# Mutating a helical minibinder against a MerR family regulator

A lone phenylalanine is the only aromatic residue in the binding site of this target, a bacterial MerR family transcriptional regulator. Beside it runs a helix rich in aliphatic side chains and edged with charged ones.

Target sequence: MASRPVTLPADLVELLDDAALDLHGLARACAMSPEWVLARVEAGVLQPLHGGVATEWRFASLSLRRARRIAQLERVFDADPQLAALTADLMEEVIALRQRLGA

Starting binder, 84 residues: MSRKEFESIARLSEFLGGKLKDNPELAEVLTKLIVAGIAASSDENKAYAYMHKVFVKGYKLYKKGEFNPEKFIEWAEEERKKFQ

Here is the predicted structure of the unmutated complex.
Amino acid sequence: MASRPVTLPADLVELLDDAALDLHGLARACAMSPEWVLARVEAGVLQPLHGGVATEWRFASLSLRRARRIAQLERVFDADPQLAALTADLMEEVIALRQRLGA
Amino acid sequence: MSRKEFESIARLSEFLGGKLKDNPELAEVLTKLIVAGIAASSDENKAYAYMHKVFVKGYKLYKKGEFNPEKFIEWAEEERKKFQ
Repeated sequence: MASRPVTLPADLVELLDDAALDLHGLARACAMSPEWVLARVEAGVLQPLHGGVATEWRFASLSLRRARRIAQLERVFDADPQLAALTADLMEEVIALRQRLGA
Repeated sequence: MSRKEFESIARLSEFLGGKLKDNPELAEVLTKLIVAGIAASSDENKAYAYMHKVFVKGYKLYKKGEFNPEKFIEWAEEERKKFQ
């Protein structure tokens, strides 16, 4: 029986997340190519749950919304990948603020 | 303005100040515009679309050395009407 790493948050999320995606699944969900996903992981814009070779990458379903946002920002707003990632970070912060302001 | 509203503005200001440390005026302007856009809109998708448009345009102008706060605020406030 292969020993699993004990209970880091990413390992637990992957274990409990039956919607986690592989490279091709994430690409399809973002309406982007697998090459796009690979380039954005290499650039540090997208983060798989575990390192290693690309065929083994899994992406949490919780991060899918962020990945789709980055893809949209690149396509619609002609944002370079780093600006798209920064804007996605801001989006996450604004969602939290909207909840606090009662909107 | 409630205490929670002050704290939320301060947190967004701190976030943008960190991300835009080379231009604190841009960070301040964007904070005020984004907060105003959130407060003005009852539609979550409109608020997010406004935020995307304002942030991306302001950042691109800043990177080109073309950011003029007064002109940008005028444009952003007029643009906000489309997202209410």

All structures and binding outcomes here come from computational prediction, without experimental measurement. Each trial mutates the binder and is compared with the baseline, the best design so far.

## 1. Position 56

With tyrosine in place of Val56, predicted affinity falls. The valine, on binder helix 3, rests against target Phe77, the site's aromatic residue. The variant cannot be placed reliably on the target, perhaps because tyrosine's ring is too bulky here.

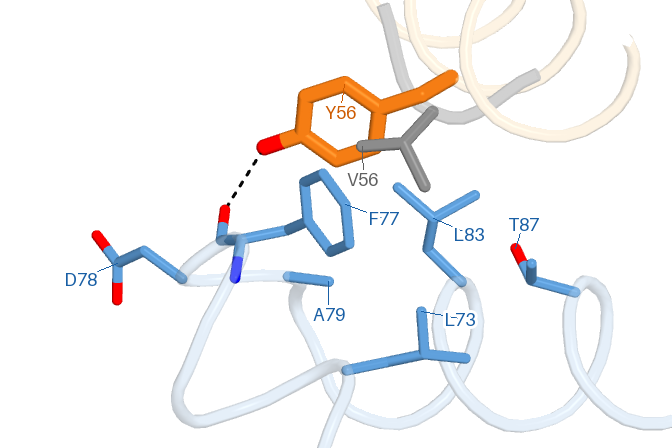
Tyrosine (orange) in place of Val56 (gray), with target residues including Phe77, Ala79 and Leu83 in blue. These views use one predicted model apiece and draw its polar contacts as dashes; the description keeps to bonds found in a majority of the models.

## 2. Positions 11, 12 and 15

The model says that tyrosine in place of Arg11, aspartate in place of Leu12 and tyrosine in place of Phe15 weaken the interface. On binder helix 1, Arg11 lies against the like-charged target Arg100, Leu12 grazes target Leu90 and Leu97, and Phe15 covers target Asp89, Leu90 and Glu93. No dependable pose emerges. A carboxylate near leucines may be costly, although the mutations cannot be judged separately.

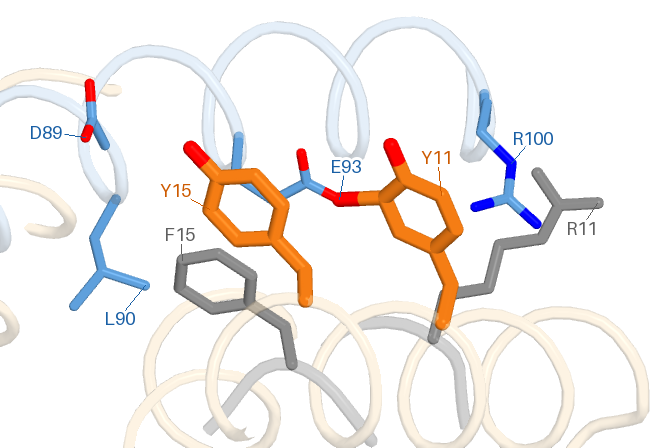
Tyrosines in place of Arg11 and Phe15, with target Asp89, Leu90, Glu93 and Arg100.

## 3. Positions 19, 51 and 53

With leucine in place of Lys19, lysine in place of Met51 and phenylalanine in place of Lys53, binding is likely to be poorer. Binder Lys19 forms a salt bridge with target Asp89, Met51 sits against target Leu90, Met91 and Val94, and Lys53 skims target Phe77. The variant's placement is uncertain, but removing an ion pair and burying a charge are both plausible penalties.

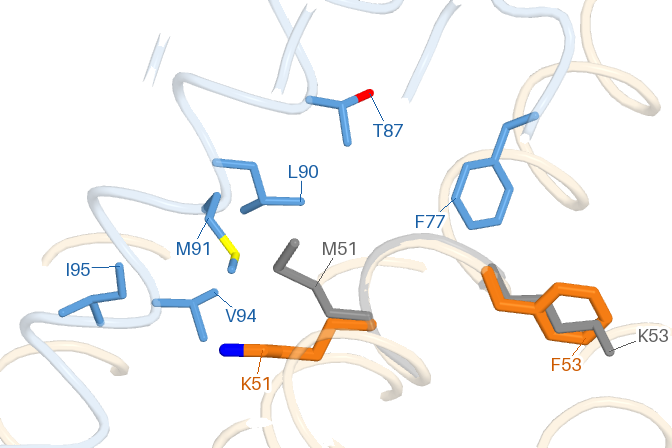
Lysine in place of Met51 and phenylalanine in place of Lys53, overlaid on the baseline pose with target Phe77, Leu90, Met91 and Val94.

## 4. Positions 12, 19 and 41

With methionine in place of Leu12, alanine in place of Lys19 and leucine in place of Ser41, computed affinity drops. Binder Leu12 and the loop residue Ser41 only brush the target, whereas Lys19 meets target Leu86 and Asp89. Alanine cannot keep that salt bridge, which may matter, but there is no trustworthy pose to check.

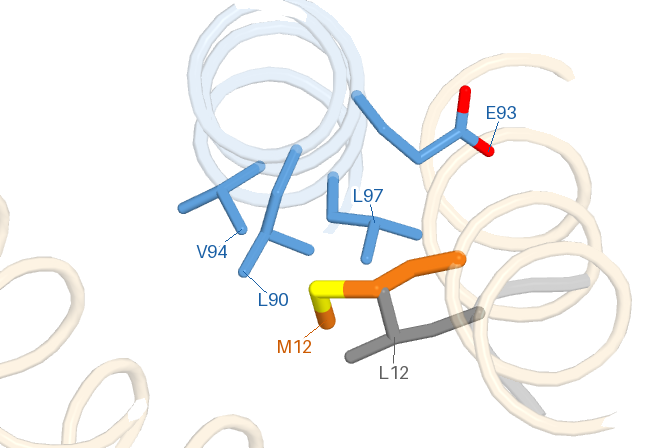
Methionine in place of Leu12, overlaid on the baseline pose with target Leu90, Glu93, Val94 and Leu97.

## 5. Positions 34 and 51

Tryptophan in place of Ile34 and isoleucine in place of Met51 weaken the modelled interface. Binder Ile34, on helix 2, lightly touches target Leu90 and Val94, which binder Met51 also covers. A large indole and a branched side chain might crowd this patch, though the variant's contacts are unresolved.

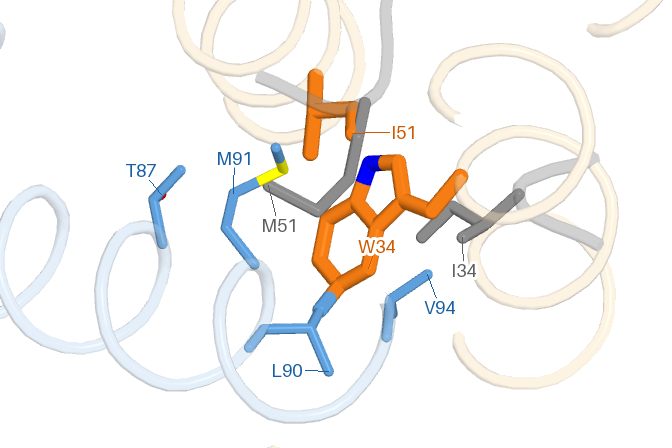
Isoleucine in place of Met51 and tryptophan in place of Ile34, with target Leu90, Met91 and Val94.

## 6. Positions 9 and 51

With tyrosine in place of Ile9 and leucine in place of Met51, binding is likely to be far better. Neither side chain at binder position 9 touches the target steadily. Leu51 keeps target Met91 and Val94 but gives up Leu90, while binder Lys60 trades a hydrogen bond to the target Phe77 backbone for a salt bridge with target Asp78. Leucine may suit this patch as a less flexible, helix-friendly hydrophobe, but the contacts do not explain so large a gain. Both mutations enter the baseline.

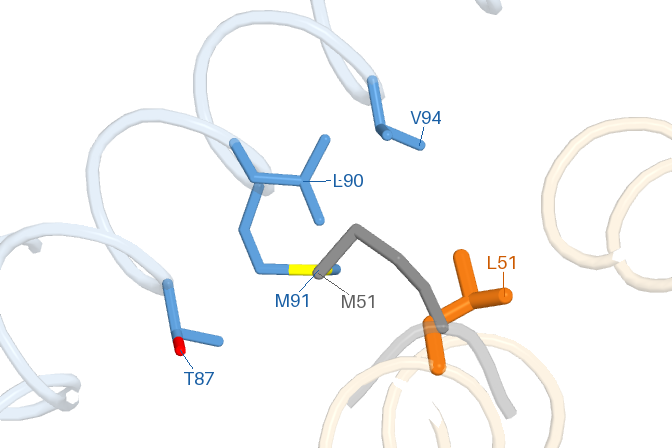
Leucine in place of Met51, with target Thr87, Leu90, Met91 and Val94.

## 7. Position 49

With leucine in place of Ala49, predicted affinity falls sharply. The alanine, on binder helix 3, just reaches target Phe77, and the variant finds no convincing pose. There may be room here only for a small side chain.

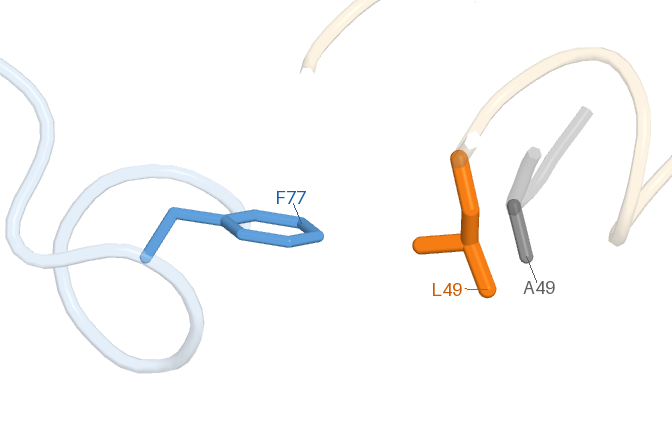
Leucine in place of Ala49, with target Phe77.

## 8. Position 44

The model says that valine in place of Glu44 leaves the interface about as strong. The glutamate's salt bridge with target Arg98 gives way to packing against the same arginine, and binder Ile34 and Ile38 gain contacts with target Val94 and Leu97, respectively. The added packing may offset the lost ion pair. The baseline keeps Glu44.

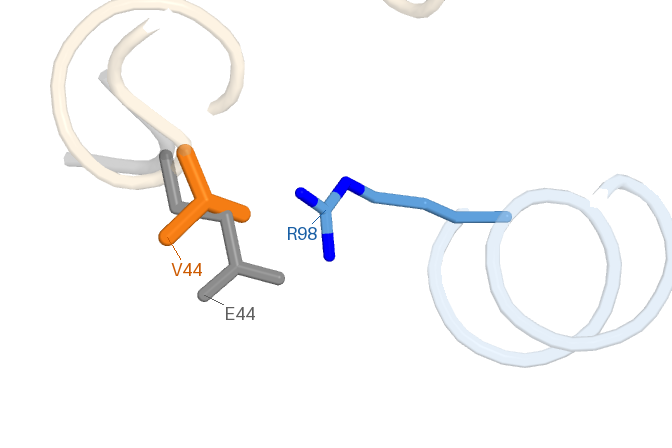
Valine in place of Glu44, with target Arg98.

## 9. Positions 15 and 55

With histidine in place of Phe15 and leucine in place of Phe55, binding is likely to be far poorer. Both binder rings press on target Leu90, and Phe55 also meets target Leu86 and Thr87. Polar histidine may cover Leu90 badly, but with paired mutations and no reliable pose, the cause stays open.

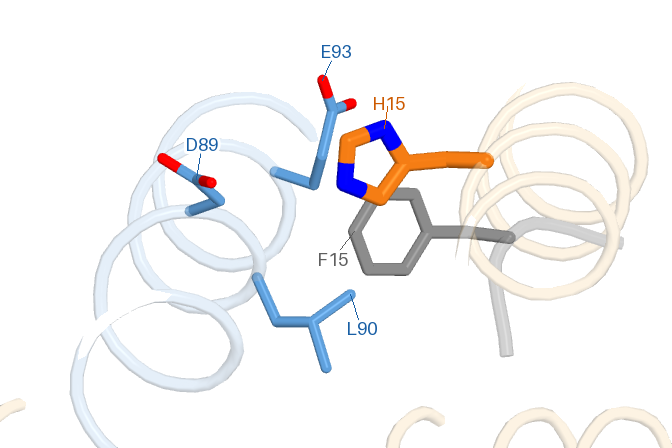
Histidine in place of Phe15, with target Asp89, Leu90 and Glu93.

## 10. Position 47

With leucine in place of Ala47, computed affinity rises greatly. Alanine makes no lasting target contact from this spot on binder helix 3, whereas leucine reaches target Arg98. Arginine's long aliphatic stem probably gives it a nonpolar surface to lean on. Leu47 joins the baseline.

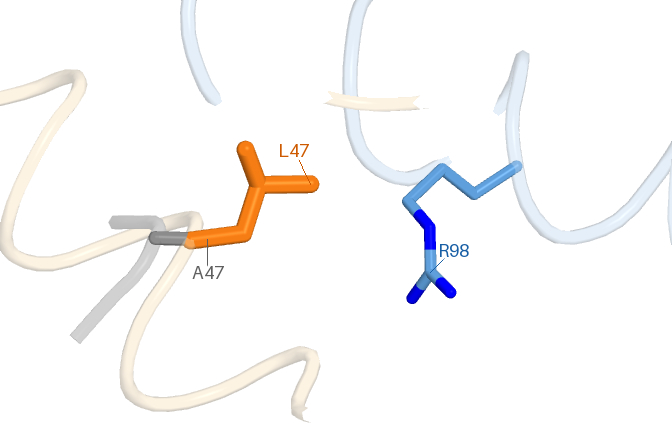
Leucine in place of Ala47, with target Arg98.

## 11. Positions 11, 19 and 52

The model says that threonine in place of Arg11, arginine in place of Lys19 and glutamine in place of His52 strengthen the interface. Binder Thr11 meets target Glu93 and Leu97 and removes a positive charge from beside target Arg100. Arg19 preserves the salt bridge with target Asp89. Like the histidine, Gln52 hydrogen-bonds to target Arg69 and touches target Leu73, Phe77 and Met91, and it adds Thr87. Reduced repulsion and altered packing could both contribute, and all three mutations are carried forward.

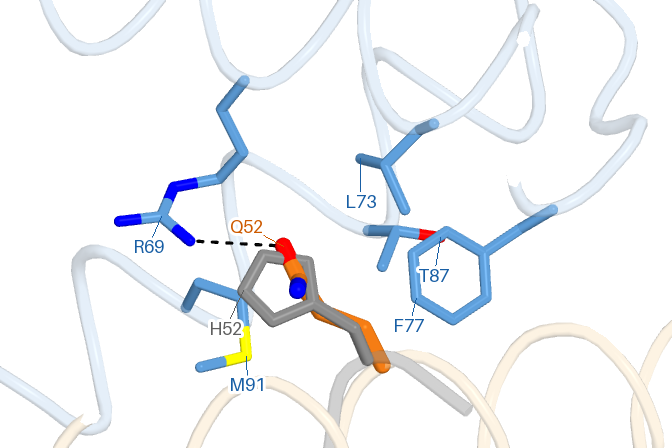
Glutamine in place of His52, with target Arg69, Leu73, Phe77, Thr87 and Met91.

## 12. Positions 48, 51 and 55

With leucine in place of Tyr48, isoleucine in place of Leu51 and valine in place of Phe55, binding is likely to be comparable. Binder Leu48 retains target Met91 and Ile95 but loses the hydrogen bond to Arg98. Ile51 exchanges target Met91 for Leu90, and Val55 hardly reaches the target. New contacts from binder Phe15, Leu16 and Leu20 to the target's leucines may compensate. The baseline is unchanged.

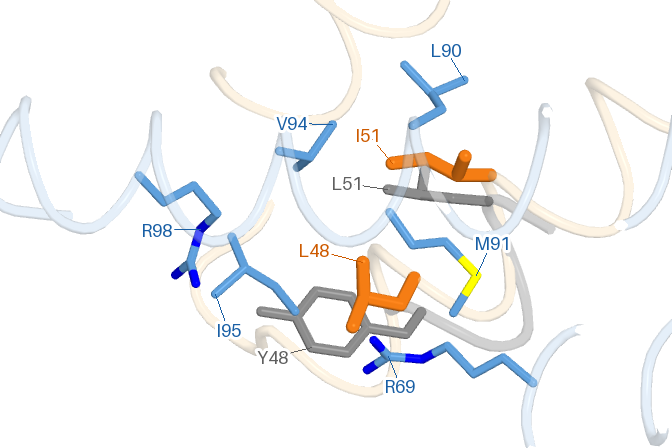
Leucine in place of Tyr48 and isoleucine in place of Leu51, with target Leu90, Met91, Val94, Ile95 and Arg98.

## 13. Positions 12, 38 and 48

With isoleucine in place of Leu12, threonine in place of Ile38 and leucine in place of Tyr48, predicted affinity holds steady. Binder Ile12 still meets target Leu97, and Leu48 still meets target Met91 and Ile95. Thr38 largely withdraws from target Val94 and Arg98, but binder Leu47 picks up Val94, possibly making up the difference. None is adopted.

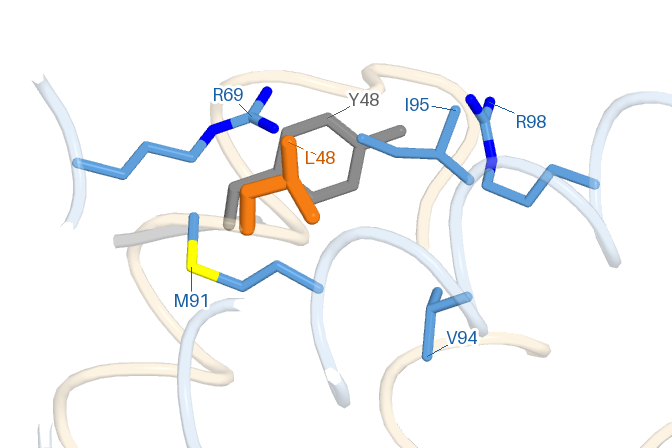
Leucine in place of Tyr48, with target Met91, Ile95 and Arg98.

## 14. Positions 55 and 60

Isoleucine in place of Phe55 and glutamate in place of Lys60 greatly weaken the modelled interface. Binder Ile55 keeps target Thr87 and Leu90 but loses Leu83 and Leu86. Glu60 forfeits the lysine's salt bridge and backbone hydrogen bond to target Asp78, bringing negative charge toward an acidic loop. Since trial 12 tolerates a smaller residue at 55, the charge reversal is the likelier cause.

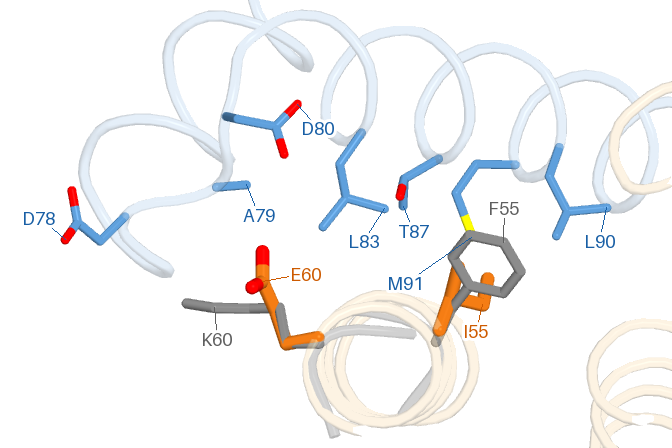
Isoleucine in place of Phe55 and glutamate in place of Lys60, with target Asp78, Asp80, Leu83, Thr87 and Leu90.

## 15. Positions 48 and 55

With leucine in place of Tyr48 and valine in place of Phe55, binding is expected to be similar. Binder Leu48 preserves the tyrosine's packing without its hydrogen bond, while Val55 surrenders most of the ring's contacts. Binder Phe15 and Leu16 again reach target Leu86 and Leu90, suggesting that helix 1 can take up the slack. Neither mutation is kept.

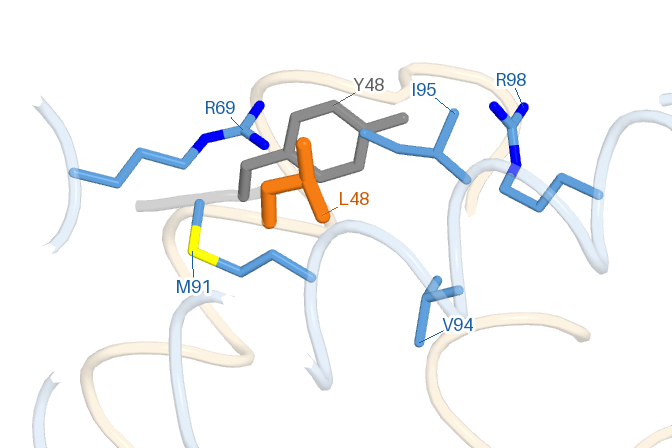
Leucine in place of Tyr48, with target Met91, Val94, Ile95 and Arg98.

## 16. Positions 44, 52 and 60

With valine in place of Glu44, histidine in place of Gln52 and glutamate in place of Lys60, predicted affinity falls steeply. The mutations remove the binder's salt-bridge partners for target Arg98 and Asp78, and no credible pose results. Val44 is neutral in trial 8 and His52 occurs in earlier baselines, so suspicion returns to Glu60, though it is never tested alone.

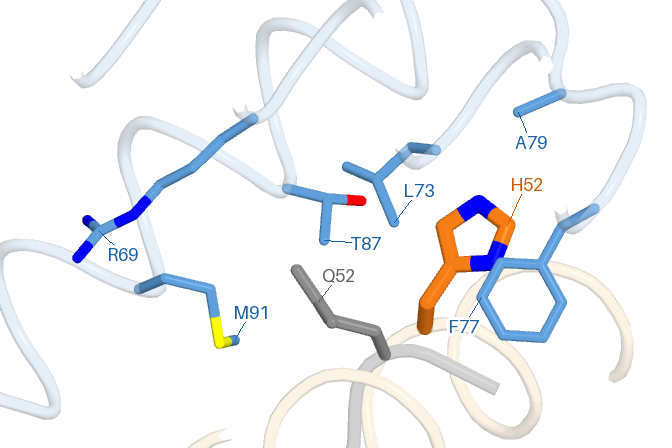
Histidine in place of Gln52, with target Arg69, Leu73, Phe77 and Met91.

## What the target wants

The best design comes from trial 11 and carries Tyr9, Thr11, Arg19, Leu47, Leu51 and Gln52. Its interface is modelled with confidence, and its predicted binding is far better than the starting binder's.

Final sequence: MSRKEFESYATLSEFLGGRLKDNPELAEVLTKLIVAGIAASSDENKLYAYLQKVFVKGYKLYKKGEFNPEKFIEWAEEERKKFQ

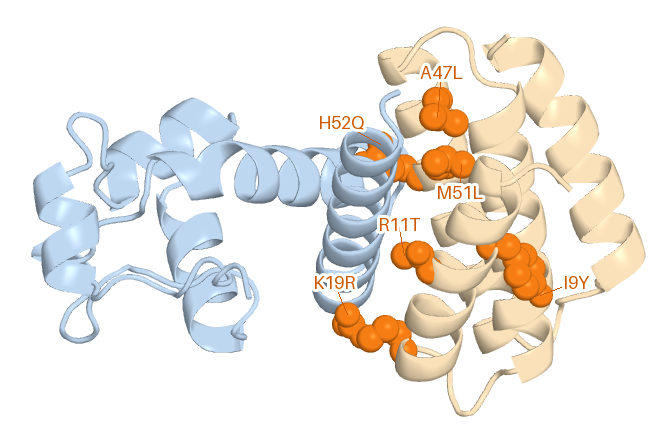
The final complex, with the target pale blue, the binder pale orange and side chains that differ from the start as orange spheres.

The predictions favor hydrophobic cover along the target helix from Leu83 to Leu97, supplied by binder Phe15, Tyr48, Leu51, Phe55, Val56 and Tyr59. Leucine at binder position 47, against target Arg98, is the only gain traced to a single mutation. Positions 48 and 55 can together accept smaller aliphatic residues.

Around this core, the predictions favor positive residues at binder positions 19 and 60, facing target Asp89 and Asp78, a neutral residue at 11, and glutamine at 52 beside target Arg69. These preferences rest on combined mutations. The predictions disfavor extra bulk at binder positions 49 and 56 near target Phe77 and, less certainly, charge at 12 or 51, a more polar ring at 15 and an acid at 60.